Substitutions in a minibinder against cytochrome b5 domain-containing protein 1

The target was cytochrome b5 domain-containing protein 1 from Xenopus laevis.

Target sequence: MSPVRPRYFTPREVSRHCVLSDLWVSYLGRVYDLTPLLEQHKGDVLLKPIIAAGGRDISHWFNPKTGDVKTHIDPQTGCLKYYTPQGRFLHIAPCFPCSGWDNDFGRPWWKDTIYQVGILSSKTRFIRIINTLTSQEQMLEVCSEETIWEILQRYLAYNAHAASYTWKFCGVPLDMDKTLQENGVQDEDLEFEELKIDADLYTPSIHLYFNDDLTEL

Starting minibinder sequence: SRKRQERIEFKYEILKALLANASEDTAQLLKNILIEFIKAINPGIDDEALGKMIFSMKEDEFYEYLSNKLEEYESQ

This is the structural model for those sequences.
């Protein structure tokens, strides 16, 4: 049985979710929709550092080995405490018991997978999609981890009938269940850097050919 | 258009640079960019047939073909 494929996001996509009514963050390679958290705790001042971080990667809040908030030795007390230079945020315990603090929330939000919506792409790529029927060209930022079928889903915004085309690179039909790399559309950024060629001068072109039943053979 | 012509010129410059530094590691990239270059110049070309021809060439045949195509373009 094949594992369910995770959904991948670009940093640019995450950055669009930066308002109180639609707020995402990424950390430690994963993307989280914290909108439900904000709604549940509406008006809580401890949300302020989280709201300020909307649409951004906050990996620097956490120890990558433990997945927990970074700690430091408090110079005044000598005690190990969470290091929150951005401000104390929701589910961080206060230094002393105080009214309103209750640690029966179960799991802190940064350990709760219910907010996870996907994985942050480790490397994004640009491709140019050329519709050979219409001559339309569209530059598209995609995740290197995505299959051609998943890239097609991104392209539907520009052509809702994209599945009615054969997707080719250099005359060879693409395997829709494989990635760009697996299809031979290799990421040449490192090679171009070594040769001192400006990688921005080259974007691979994927050509779409309309499936015309009258011309099938 | 001006953008299409600029992209053709970029591919030409890249092919020249890769040819000057040709290696086994860059051979597939050279073939892919050459196909895109020829297709950009002649959008009506049968790119499946072009690809089959180029990928079937032995290494020395390919570099001769590539050099001839660059010279053709330069003489324009």

All the structures and effects described here were predicted by computer, and none was measured in an experiment.

The first variant was E36I/F55I, and its predicted binding was far weaker than that of the starting design. E36, in the binder's second helix, had hydrogen-bonded to target Y202 and the backbone of S205, while F55, in the third, only grazed target C170. The variant could not be placed reliably. Isoleucine cannot make those hydrogen bonds, a plausible cause, though neither substitution was tried alone.

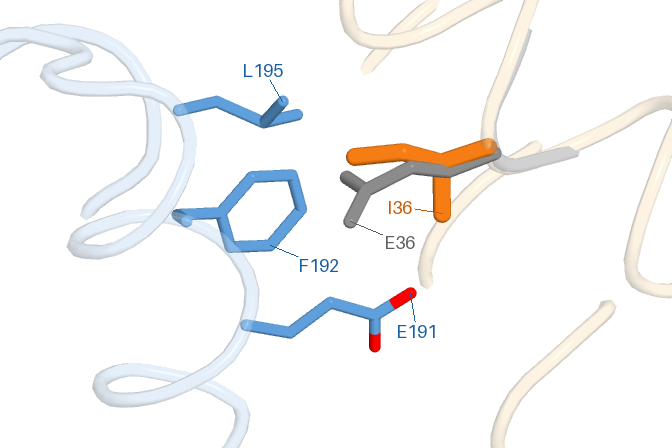
E36I near target E191, F192 and L195, with the old binder laid onto the new pose, the old side chain gray, the new one orange and target residues blue. The close-ups each come from a single predicted structure, whose polar contacts are dashed; the discussion ignores those that don't recur across predictions.

With L29N/E36M, predicted affinity also fell sharply, and the binding position was uncertain. L29, in the second helix, had rested against target E188 and F192. The pair made a hydrophobic contact residue polar and removed the hydrogen-bonding carboxylate of binder E36, so either could have been responsible.

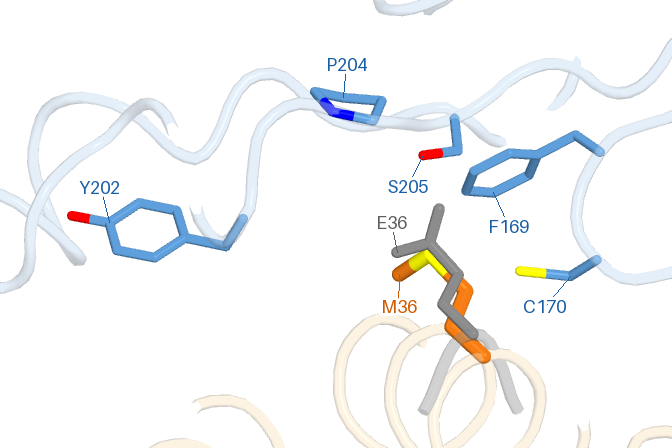
E36M with target F169, C170, Y202, P204 and S205.

I33F/I35V/K39V, all in the second helix, left predicted binding about unchanged. Position 33 exchanged target Y202 for F192, position 35 stayed on target C170, and position 39 nearly lost touch with target H207. The binder shifted, its first helix losing some contacts and gaining others, including a salt bridge from R7 to target D200. These changes may have balanced out, and the starting design was retained.

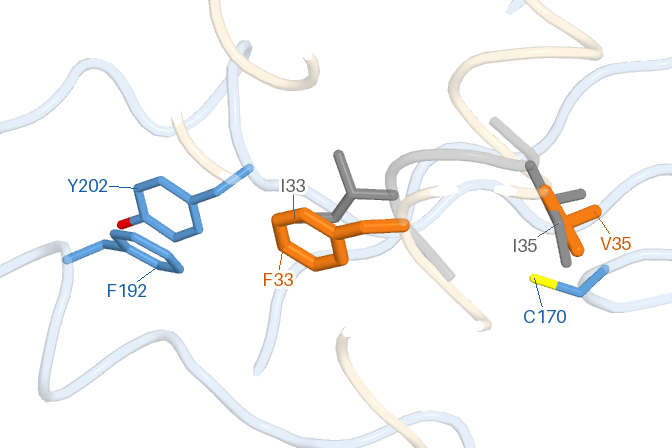
I33F and I35V with target C170, F192 and Y202.

N21W/I33M/E48Q was expected to be a much weaker binder. N21, in the first helix, had touched target L195, I33 had lain against target Y202, and E48, in the third helix, had brushed target K168 and G171. The bulky tryptophan may have been hard to accommodate, but no dependable structure emerged to show the cause.

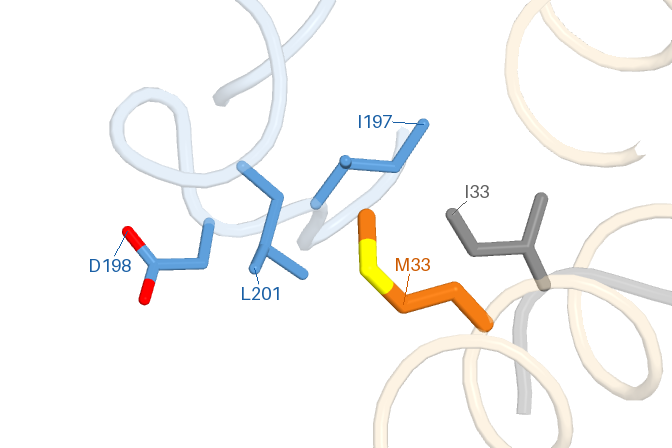
I33M near target I197, D198 and L201, with the old binder laid onto the new pose.

F10Y made little difference to predicted affinity and was not kept. Both aromatic rings at this first-helix position lay against target L201, suggesting that the added hydroxyl was simply tolerated. Elsewhere, binder N32 gained a hydrogen bond to the backbone of target G184, without evident benefit.

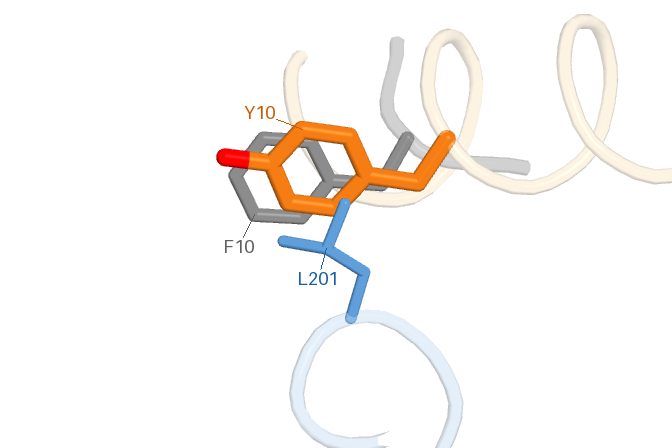
F10Y with target L201.

L29H/D47H was predicted to impair binding severely. Besides replacing the leucine beside target F192, it removed a third-helix aspartate that had touched target G171 and hydrogen-bonded to target Y209. The new arrangement was too uncertain to interpret, and either loss could have mattered.

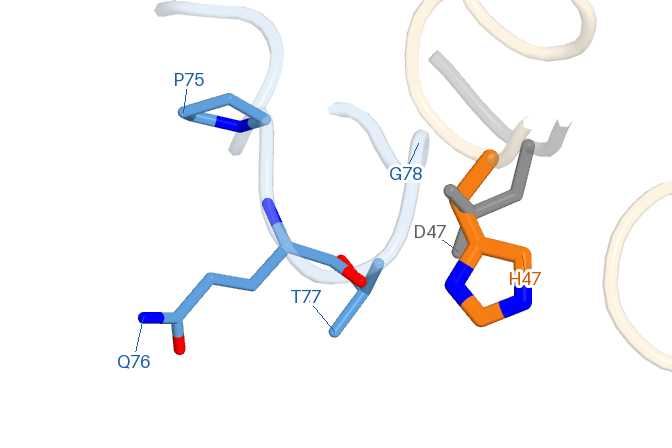
D47H near target P75, Q76, T77 and G78, with the old binder laid onto the new pose.

For A17K/I33M, predicted binding was probably reduced. The lysine preserved the first helix's contact with target I197 and added hydrogen bonds to the target backbone at L195 and K196, while the methionine stayed against target Y202. However, binder I14 and E36 both lost contact with that tyrosine, which may have outweighed the new bonds.

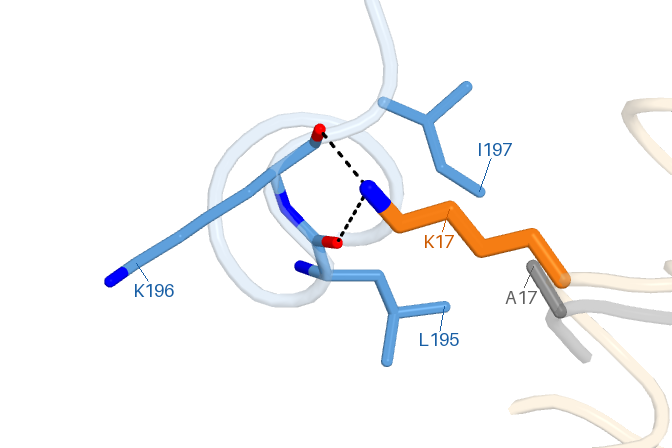
A17K with target L195, K196 and I197.

L29Y alone made predicted affinity fall steeply, leaving no reliable placement on the target. Tyrosine is larger and more polar than leucine, and presumably fitted poorly against target E188 and F192.

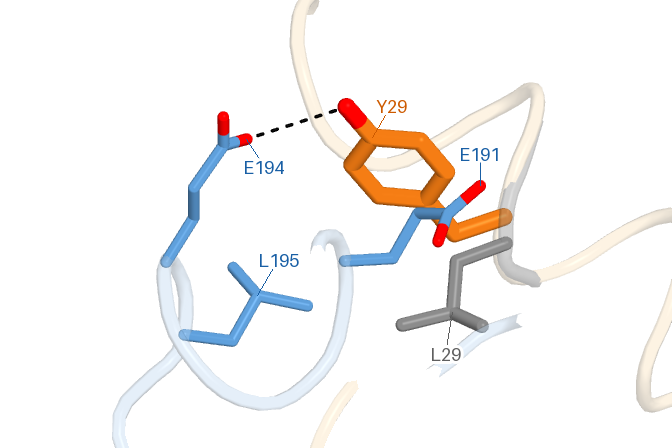
L29Y near target E191, E194 and L195, with the old binder laid onto the new pose.

With L29N alone, predicted binding was again far weaker, and the pose again uncertain. Asparagine is close to leucine in size, so excess bulk could not explain every loss here. Together with the tyrosine and histidine variants, this suggested a need for both leucine's shape and its nonpolar surface.

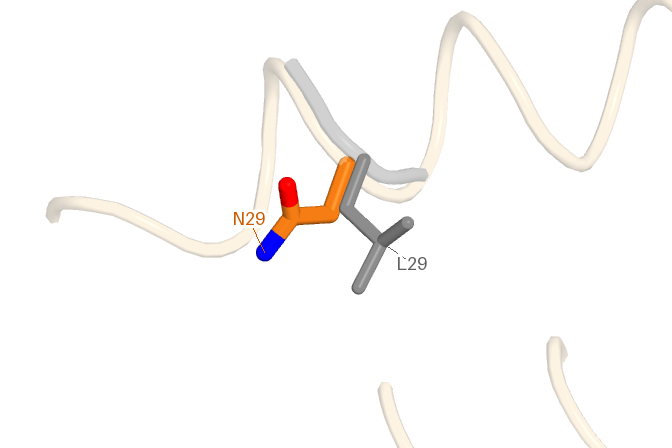
L29N, with the old binder laid onto the new pose and no target residue close enough to draw.

N32F/I33V greatly reduced predicted binding. In the second helix, N32 had lain against target F169 and C170, and I33 against target Y202. Enlarging one side chain while shortening its neighbor may have spoiled the fit, but there was no trustworthy pose to confirm it. The starting design remained the best design so far.

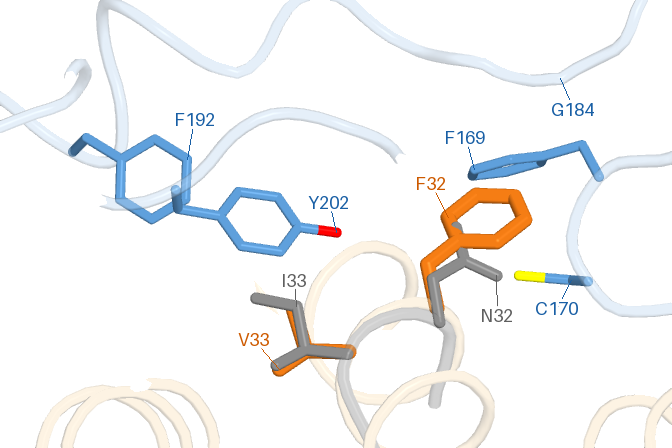
N32F and I33V with target F169, C170, G184, F192 and Y202.

F10K/D25K greatly improved predicted binding. D25, in the second helix, had only grazed target E191, whereas K25 formed salt bridges with target E191 and E194. K10 still lay against target L201, as lysine's long hydrocarbon stem allows. Reversing a negative charge beside an acidic target helix was a likely explanation, although the substitutions were not separated. This became the best design so far.

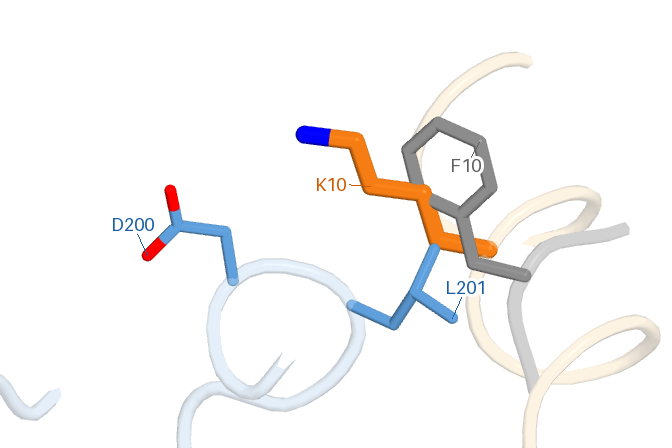
F10K with target D200 and L201.

When K3A was added, predicted affinity rose. Neither lysine nor alanine at this first-helix position made a lasting contact with the target, so the contacts did not explain the gain. The substitution was carried forward.

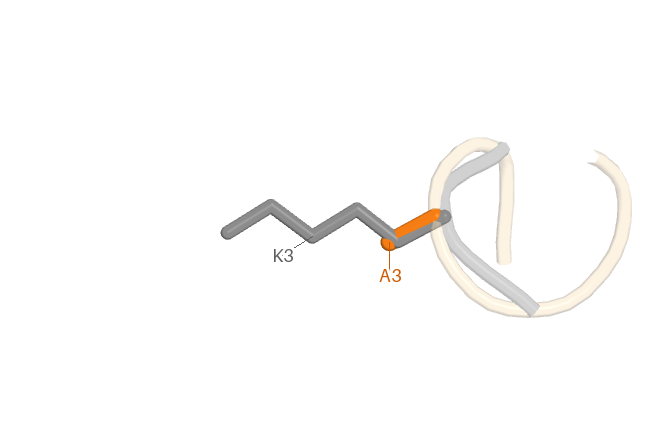
K3A, with no target residue close enough to draw.

K25H left predicted binding essentially unchanged. Histidine replaced the salt bridges to target E191 and E194 with a hydrogen bond to E191. Those bridges therefore seemed dispensable, and avoiding an acidic side chain here may have mattered more than supplying a positive one. The lysine stayed.

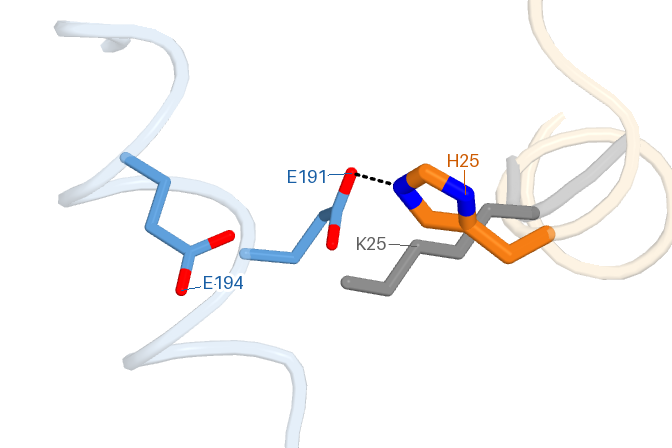
K25H with target E191 and E194.

K10V/I14L/K39Y was expected to bind about as well as the best design so far, and was not adopted. V10 still touched target L201, and Y39 reproduced lysine's contact with target H207 and hydrogen bond to Y209. In the first helix, L14 kept target L201 and Y202 but lost F192 and I197. Gains elsewhere, including a salt bridge from binder D47 to target K168, may have compensated.

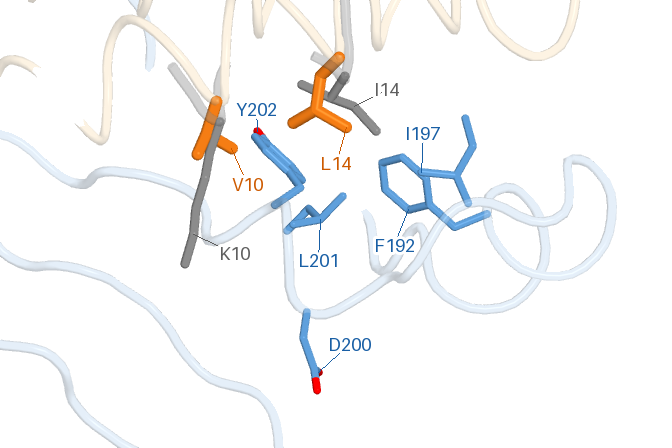
I14L and K10V with target F192, I197, D200, L201 and Y202.

With I14V/T26L/K39I, predicted binding was stronger. In the second helix, L26 kept threonine's contact with target E191 and also reached the hydrophobic L195. The smaller V14 held target F192 and L201 but gave up I197 and Y202, and I39 stayed on target H207 without the hydrogen bond to Y209. Binder D47 gained a salt bridge to target K168, while binder K25 lost its bridge to target E194. The added nonpolar contact at position 26 may have helped, but no substitution could be credited individually. All three were carried forward.

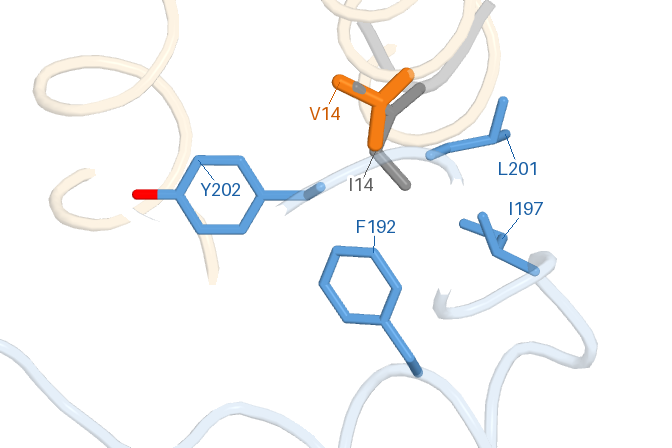
I14V with target F192, I197, L201 and Y202.

R7Y/E13A/E36V was predicted to impair binding. In the first helix, Y7 lost arginine's salt bridge to target E137 but gained a hydrogen bond to target S205, and A13 still touched target L201. V36 lay against target H207, without glutamate's hydrogen bonds to Y202 and S205. The loss of polar contacts was a plausible cause, consistent with the other variants lacking E36.

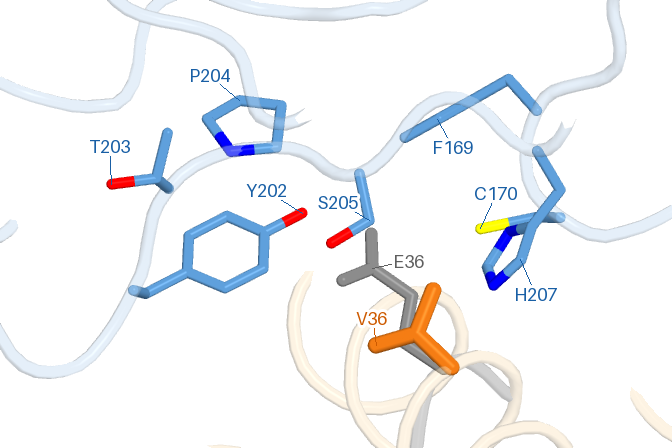
E36V with target F169, C170, Y202, T203, P204, S205 and H207.

The best design overall carried K3A/F10K/I14V/D25K/T26L/K39I. Its interface was modelled with confidence, and it was expected to be a far stronger binder than the starting design.

Final sequence: SRARQERIEKKYEVLKALLANASEKLAQLLKNILIEFIIAINPGIDDEALGKMIFSMKEDEFYEYLSNKLEEYESQ

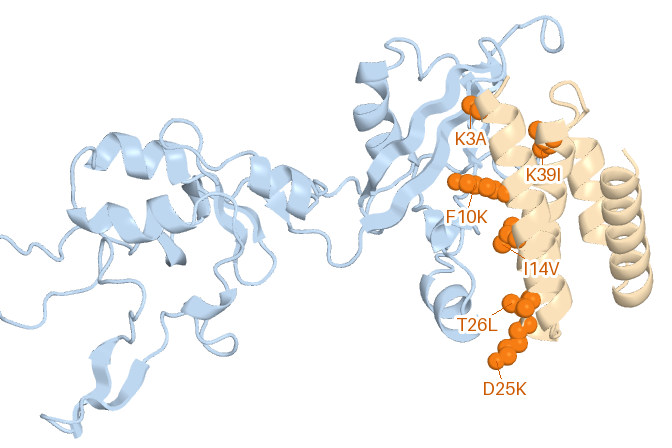
The whole final complex, with the target pale blue, the binder pale orange and the side chains that differ from the start as orange spheres.

Taken together, the predictions favored a binder anchored by its second helix. The clearest preference was for leucine at position 29, near target E188 and F192, where asparagine or tyrosine alone sharply reduced predicted binding. They also favored glutamate at 36, hydrogen-bonded to target Y202 and S205: every variant with a nonpolar residue there did worse, although each carried other substitutions. Binder N32, I33 and I35 covered target F169, C170 and Y202, while binder R7 and D47 supplied charged partners for target E137 and K168, though none of these was varied alone.

Around that core, the predictions favored aliphatic side chains at binder positions 14 and 26, facing target F192, L201 and L195, and lysine or histidine at 25, near target E191. Binder positions 10 and 39 accepted varied side chains, and alanine was preferred to lysine at 3. The changes to avoid, on these predictions, were polar or aromatic residues at 29, loss of the carboxylate at 36, a bulkier 32 combined with a smaller 33, and probably a negative charge facing the target's acidic helix.